Fitting a Helical Minibinder to an Arginine Phosphatase

A tyrosine on a loop is the landmark of this site on the low molecular weight protein arginine phosphatase of Bacillota. The rest of the site mixes glycines, aliphatic side chains and polar or charged groups. All structures and binding effects described here were computed, not measured.

Target sequence: MEEVLNILFVCTGNTCRSVMAQGLFEKMWNEFPEKKIDIKAYSAGVGAVEGINASEEALEILRNEGIDLSHHRSSKVTKELVEKAHYIFTMTRIHKDILLSLYPEAREKIRLFPEYAGMNGREISDPYGRGLENYRLIAGEIKEALKEIMARLNIVGNKDKMLE

Starting binder sequence: MSEEDIEFIIEAFEKADELAERLKGANPEKRRAFEALFRYFAKAIDRAGVDGFREDIEAIIRKVEELVEEQ

Backbone model:
């Protein structure tokens, strides 16, 4: 098996939070020093309708980071994605509860994203409808969590991948 | 969150998906209206378990049903 660790970011619609998390992860991981493994990031929504573009605000935030996800189309969480993922990171506890109900066999890989990053009792709120500044704030929270998660996955994820 | 709330949400997801299929061929104005309603639908899901969340979700689904039936 390849040394690729698969991670899945999950929100409701796969048009805002999980898209920003995926895009920011891909950029930050590309720049991460002393990688011990390869990590591939995906995103999906527990209630996504297939084929919707990312929100214009999310795309703007990502473009300001040099990331072009204008090609992104929303995807629904599927059994195949859940099985492929080694870690599933949910934006909120509600997303986690829904996934645990739908995929109880995957309980050990379903994690609340900010909790796995050590951010006490935090959730990643939906920025939609409150303007670009709110998207900027949420993107900052995502980056904060990603920094912790990348360091942790580079160590723990490498061990988990090799043991599985 | 209760099992009943989770089941309600899953059923709401299924209904939203069905309605989205019926709007695939809709004109751009209707598709934009649907996408806006869907984003509010997603935001209402973040409030699961809060008083009134089921009514909010049902109202959004009803507005999407109206979009489907305007043709």
């Amino acid at each position: 098996m390849e040394e690729v660790l698969n991670i899945l970011f999950v929100c409701t619609g796969n048009t805002c939070r999980s898209v920003m998390a995926q895009g920011l992860f891909e950029k930050m991981w590309n720049e991460f020093p002393e990688k011990k493994i390869d990590i591939k990031a995906y995103s999906a929504g527990v209630g996504a309708v297939e084929g919707i573009n990312a929100s214009e605000e999310a795309l703007e935030i990502l473009r300001n980071e040099g990331i072009d996800l204008s090609h992104h189309r929303s995807s629904k969480v599927t059994k195949e994605l859940v099985e492929k993922a080694h870690y599933i990171f949910t934006m909120t506890r509600i997303h986690k509860d829904i996934l645990l109900s739908l995929y109880p066999e995957a309980r050990e890989k379903i994690r609340l994203f900010p909790e796995y990053a050590g951010m006490n009792g935090r959730e990643i709120s939906d920025p939609y409808g409150r303007g670009l500044e709110n998207y900027r704030l949420i993107a900052g929270e995502i980056k904060e969590a990603l920094k912790e998660i990348m360091a942790r996955l580079n160590i723990v994820g490498n061990k988990d991948k090799m043991l599985e | 969150m209760s099992e009943e709330d989770i089941e309600f949400i899953i059923e709401a997801f299924e209904k939203a998906d069905e309605l989205a299929e019926r709007l695939k061929g809709a004109n751009p104005e209707k598709r934009r209206a649907f996408e806006a309603l869907f984003r509010y639908f997603a935001k209402a899901i973040d409030r699961a378990g809060v008083d009134g969340f089921r009514e909010d979700i049902e109202a959004i689904i009803r507005k999407v049903e109206e979009l489907v039936e305007e043709q």

The 71-residue binder met the target mainly through two helices. Each round made substitutions in the best binder so far, called the baseline.

Round 1 tested I10→V + F13→E + E35→R. I10 had touched target L102, F13 had rested on target T12, V46, G47 and I98, and E35 on target I52. The predicted interaction lost much of its strength. No reliable pose emerged, plausibly because a charge had replaced a ring on a largely nonpolar patch.

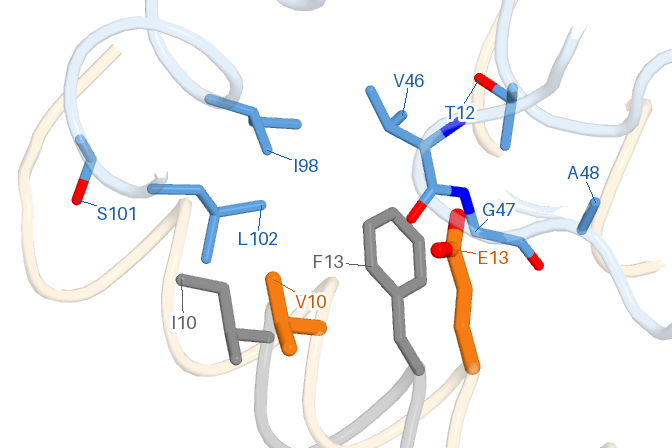
F13→E and I10→V overlaid on the earlier pose near target T12, V46, I98 and L102, with old side chains gray, new ones orange and target residues blue. Here and below, any dashes link polar atoms that lie close in one sampled model; the text counts only contacts that most of the models share.

Round 2 made D17→H + F34→V, where D17 had formed a salt bridge with target K76 and F34 had covered target V49. The binder was predicted to bind more weakly. H17 hydrogen-bonded to the backbone of target A48 but lacked the salt bridge, and V34 made no lasting contact. Either loss could have been responsible.

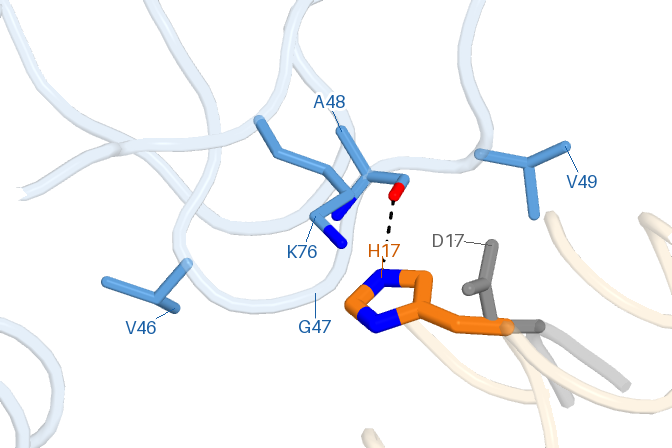
D17→H beside target A48, V49 and K76.

In round 3, E35→I + I45→L replaced residues lying against target I52 and T12, respectively. The computed interface was far worse, and the binder could not be placed with confidence. No contacts were therefore available to explain the result.

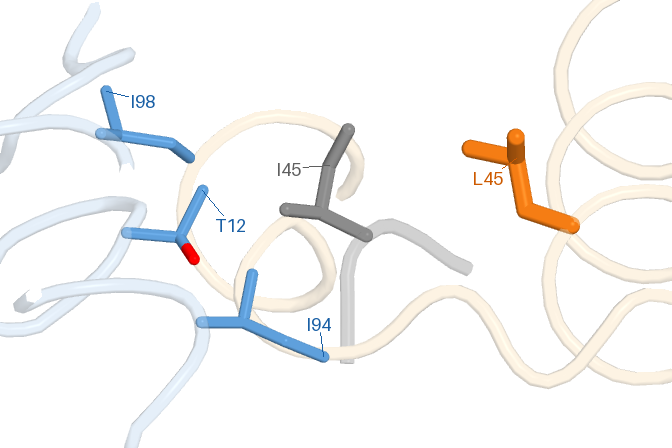
I45→L overlaid on the earlier pose near target T12, I94 and I98.

Round 4 tried R39→S + I45→R. R39 had touched target Y128 and bonded to the backbone of target N53, while I45 had met target T12. One would expect this variant to bind far more weakly. Its pose was uncertain; serine may have been too short, or arginine too long and charged.

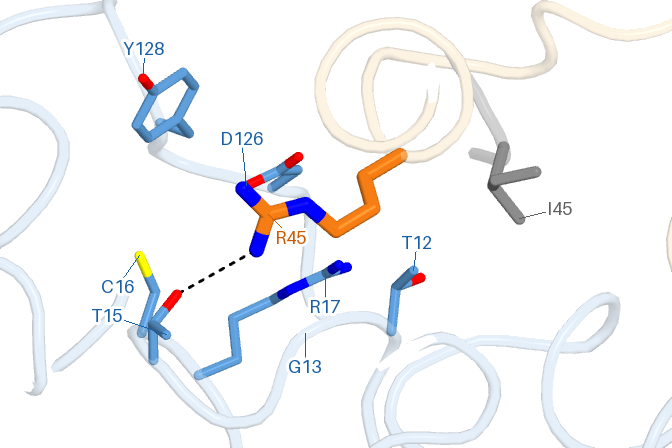
I45→R with target T12, R17, D126 and Y128.

Round 5 combined R39→Y + K43→H + A48→V. R39 had engaged target N53 and Y128, K43 the backbone of target D126 and Y128, and A48 target I94. The variant showed much poorer predicted binding. Y39 and H43 hydrogen-bonded to target T15 and D126, respectively, but V48 lost its partner and binder F13 slipped off target T12 and I98. Branched valine perhaps fitted the binder's loop badly.

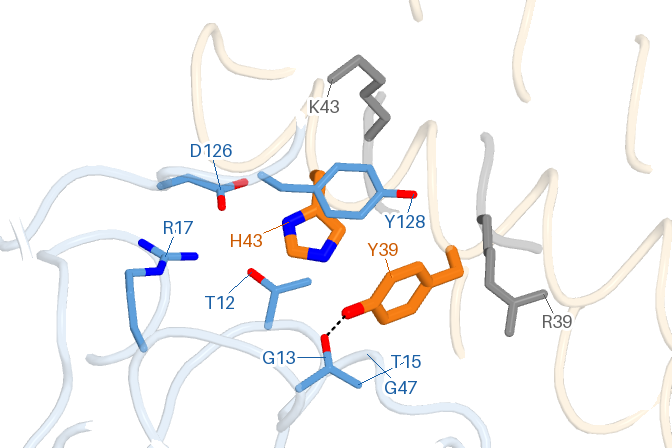
R39→Y and K43→H near target T15, D126 and Y128, with the old binder overlaid on the new pose.

Round 6 made F38→T + D46→N. F38 had nestled among target G13, A48, V49 and I52, and D46 had paired with target R17. Predicted affinity fell as a result. T38 reached only target V49, while N46 hydrogen-bonded to target T12, R17 and D126. Those bonds apparently could not offset losing both a broad ring and a salt bridge.

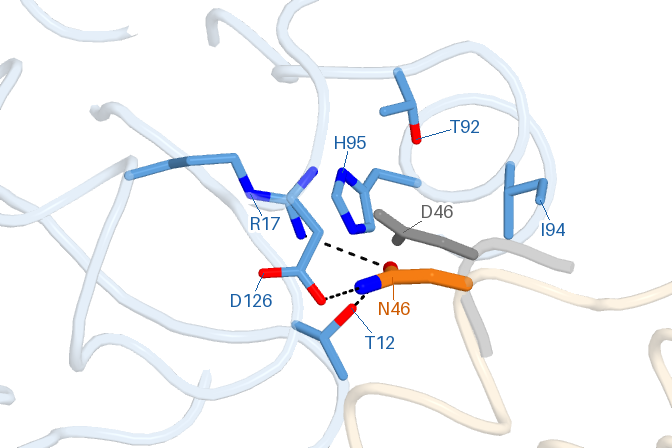
D46→N among target T12, R17, H95 and D126.

Round 7 tested A33→K + R39→Y + K43→H. A33 had no stable partner, whereas R39 and K43 had spanned target N53, D126 and Y128. The modelled interaction gained strength, and all three substitutions entered the baseline. Y39 lay against target T15, I52, S55 and Y128 and bonded to the N53 backbone, H43 bonded to target D126, and K33 stayed free. The contrast with round 5 suggested that V48 had been harmful, although an indirect benefit from K33 remained possible.

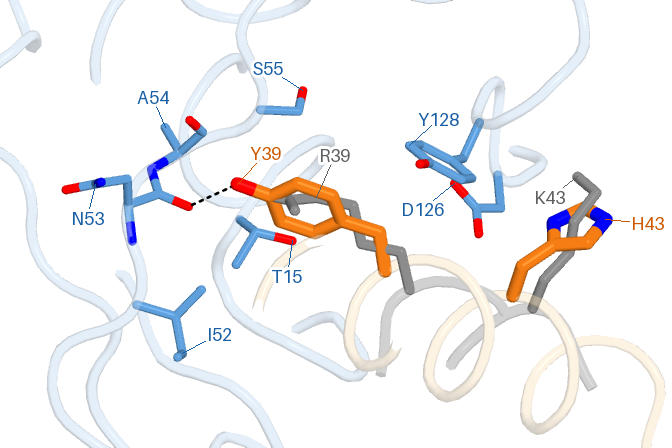
R39→Y and K43→H with target T15, I52, N53, D126 and Y128.

In round 8, E35→Q + Y40→E altered one residue touching target I52 and N53 and another touching target Y128. The binder was predicted to bind more strongly, and both substitutions were carried forward. Both positions kept their partners, with Q35 bonding to the backbone of target N53. An amide can donate a hydrogen bond where a carboxylate cannot, but neither substitution was tested alone.

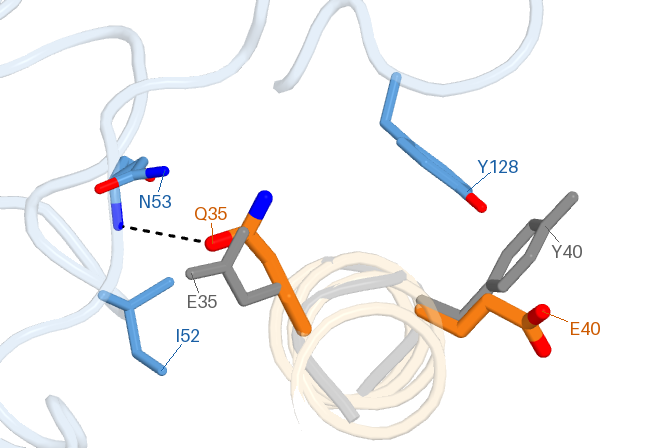
E35→Q and Y40→E beside target I52, N53 and Y128.

Round 9 applied D17→I + E40→Y to the partners of target K76 and Y128. The computed interface was worse than the baseline's. Both new residues still touched those partners, but isoleucine could form no salt bridge. That loss, the returning tyrosine, or both may have mattered.

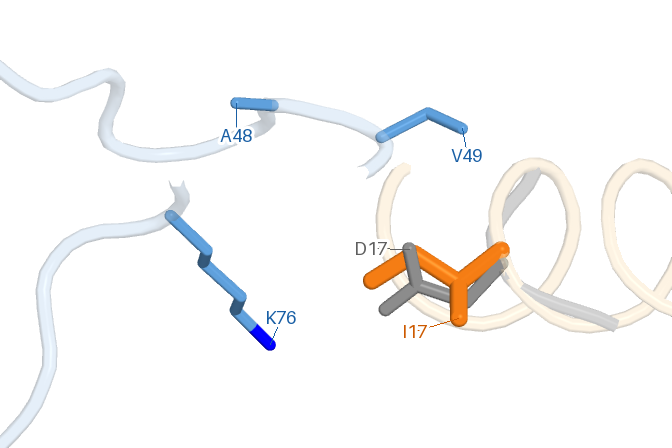
D17→I near target A48, V49 and K76.

Round 10 tried A16→V + Q35→E. A16 had grazed target V49, and Q35 had engaged target I52 and N53. One would expect about equally tight binding, so the baseline stood. V16 remained peripheral, and E35 kept the backbone bond to target N53. The amide thus seemed dispensable, hinting that position 40 had contributed in round 8.

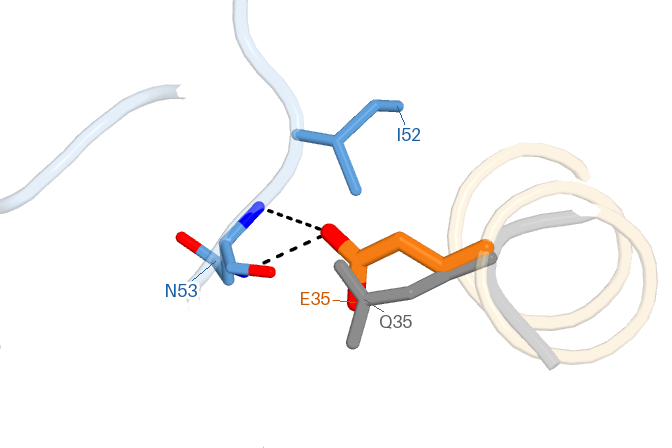
Q35→E beside target I52 and N53.

Round 11 combined I6→L + A20→E + F34→H. I6 had touched target D97, A20 target V49, and F34 target V49 and I52. The variant showed poorer modelled binding. L6 shifted to target I98 and S101, and E20 gained a salt bridge to target K76, but H34 lost target I52. Reduced nonpolar packing may have outweighed the new charge pair.

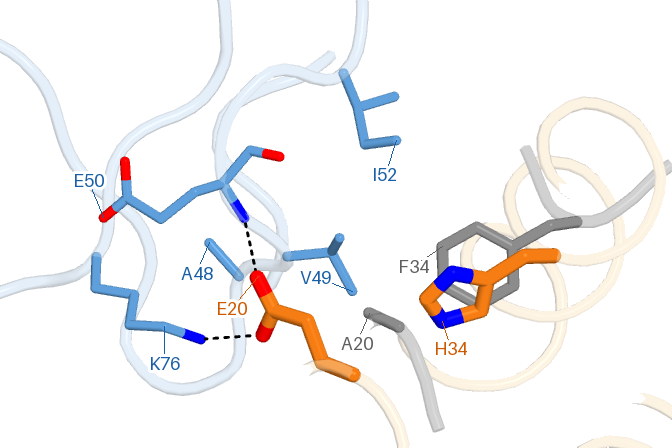
A20→E and F34→H near target V49, E50, I52 and K76.

Round 12 made A16→L + F34→W + E40→H. A16 had brushed target V49, F34 had covered target V49 and I52, and E40 had met target Y128. Predicted affinity was essentially neither gained nor lost, and the baseline was retained. Each replacement kept the same partners, suggesting that another large hydrophobic ring could serve at position 34.

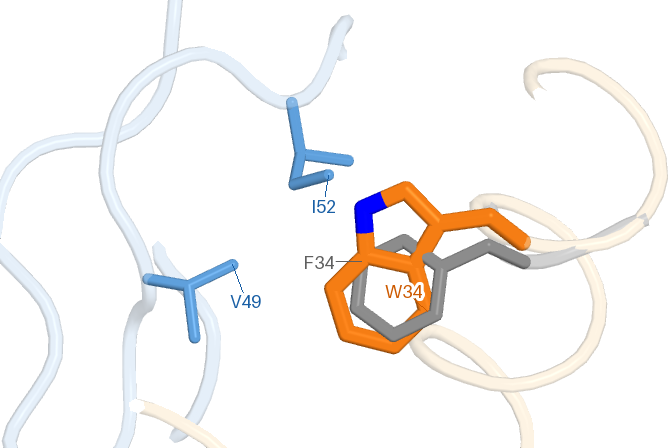
F34→W against target V49 and I52.

Round 13 tested M1→R + A16→Y + A48→S. Binder M1 and A48 had shared target I94, M1 had also held target D97, and A16 had skimmed target V49. The predicted interaction weakened. Y16 settled against target V49 and S48 kept target I94, but R1 lost both packing and a backbone hydrogen bond with target D97. More polar surroundings may also have suited target I94 poorly.

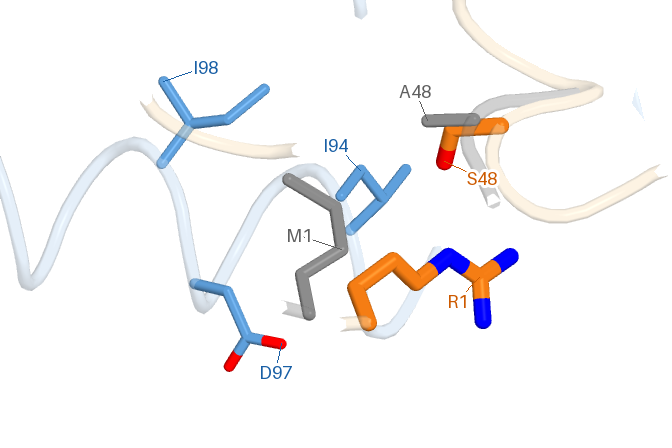
M1→R and A48→S near target I94, D97 and I98.

In round 14, A36→Y + H43→R replaced an alanine scarcely reaching target Y128 and a histidine contacting target D126 and Y128. The binder was predicted to bind about as strongly as before, and neither substitution was kept. Y36 hydrogen-bonded to target E56, while R43 engaged both of the histidine's partners, which probably preserved the fit.

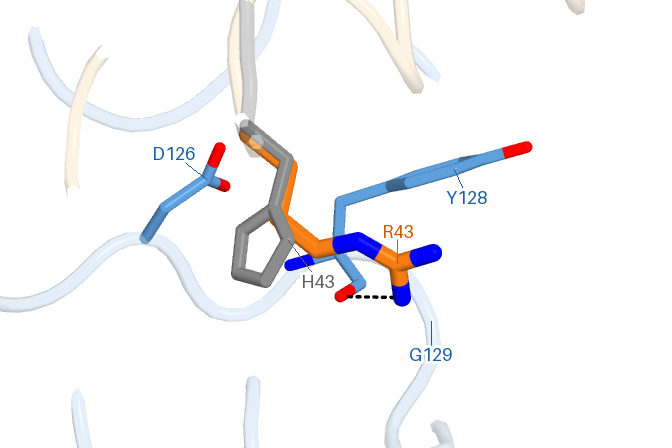
H43→R beside target D126, Y128 and G129.

Round 15 tried F13→L + A42→E. F13 had rested on target V46, G47 and I98, and A42 on target T12. The computed interface was far worse. L13 kept the ring's partners, and E42 bonded to target T15 and paired with target R17, but sat near negatively charged target D126. Repulsion and crowding were plausible causes, as was leucine's smaller surface.

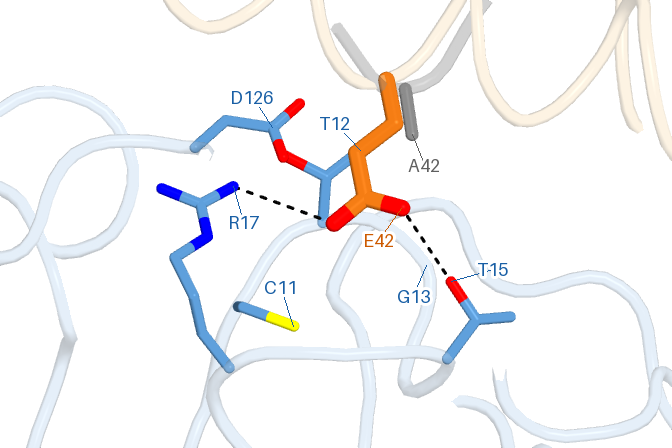
A42→E among target T12, T15, R17 and D126.

Round 16 combined F34→D + A36→R + D46→E. F34 had covered target V49 and I52, A36 had grazed target Y128, and D46 had bonded to target T12, R17 and H95. One would expect much weaker binding. R36 stayed marginal, E46 kept its salt bridge but lost target H95, and D34 and binder M1 lost their contacts. Uncovering the hydrophobic patch probably contributed.

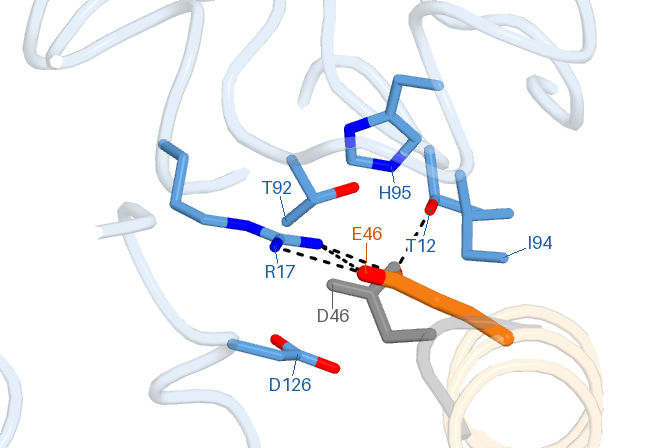
D46→E among target T12, R17, H95 and D126.

Round 17 made D17→E + N27→S, changing the partner of target K76 and a loop residue without a stable contact. The variant showed roughly unchanged predicted binding and was not adopted. E17 preserved the salt bridge and S27 remained free, suggesting that charge mattered more than length at position 17.

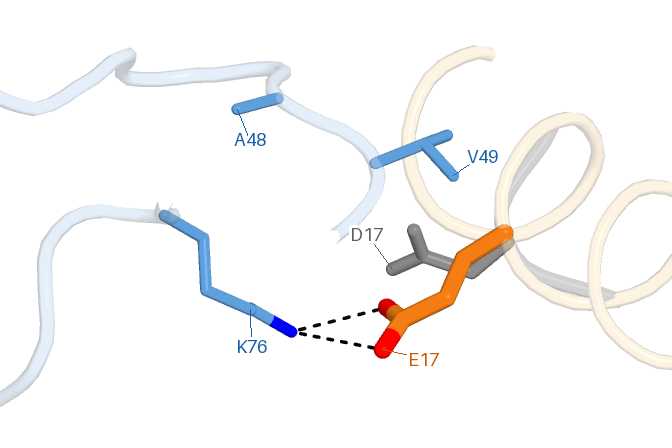
D17→E near target A48, V49 and K76.

The best design overall came from round 8. It carried A33→K + E35→Q + R39→Y + Y40→E + K43→H, and its confidently modelled interface was predicted to improve on the start.

Final binder sequence: MSEEDIEFIIEAFEKADELAERLKGANPEKRRKFQALFYEFAHAIDRAGVDGFREDIEAIIRKVEELVEEQ

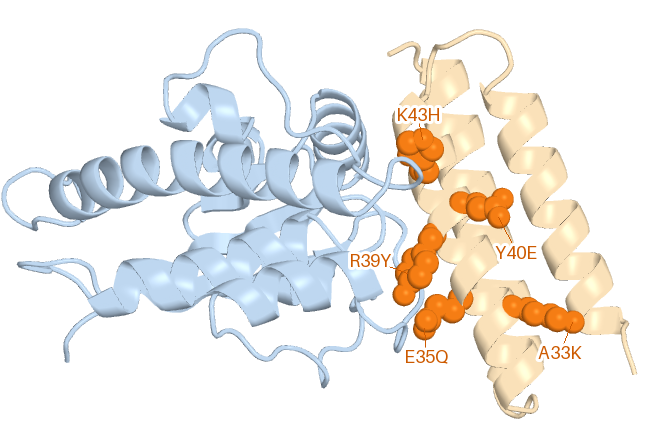
The final complex, with the target pale blue, the binder pale orange and side chains that differ from the start as orange spheres.

Because substitutions always came in groups, the preferences of single positions remain inferences. The predictions favored large hydrophobic rings at the heart of the interface: binder F13 against target V46, G47 and I98, and binder F38 with F34 or W34 over target V49 and I52. They also favored binder Y39 between target I52 and Y128, histidine or arginine at 43 beside target D126, an acid at 17 facing target K76, and aspartate at 46 facing target R17. Glutamine or glutamate served at binder position 35, and glutamate or histidine appeared preferable to tyrosine at 40.

The predictions further supported keeping binder M1 and I45 and the small alanines at 42 and 48. They argued against charges at binder positions 13, 34, 42 and 45, and against trading aromatic packing for extra polar bonds.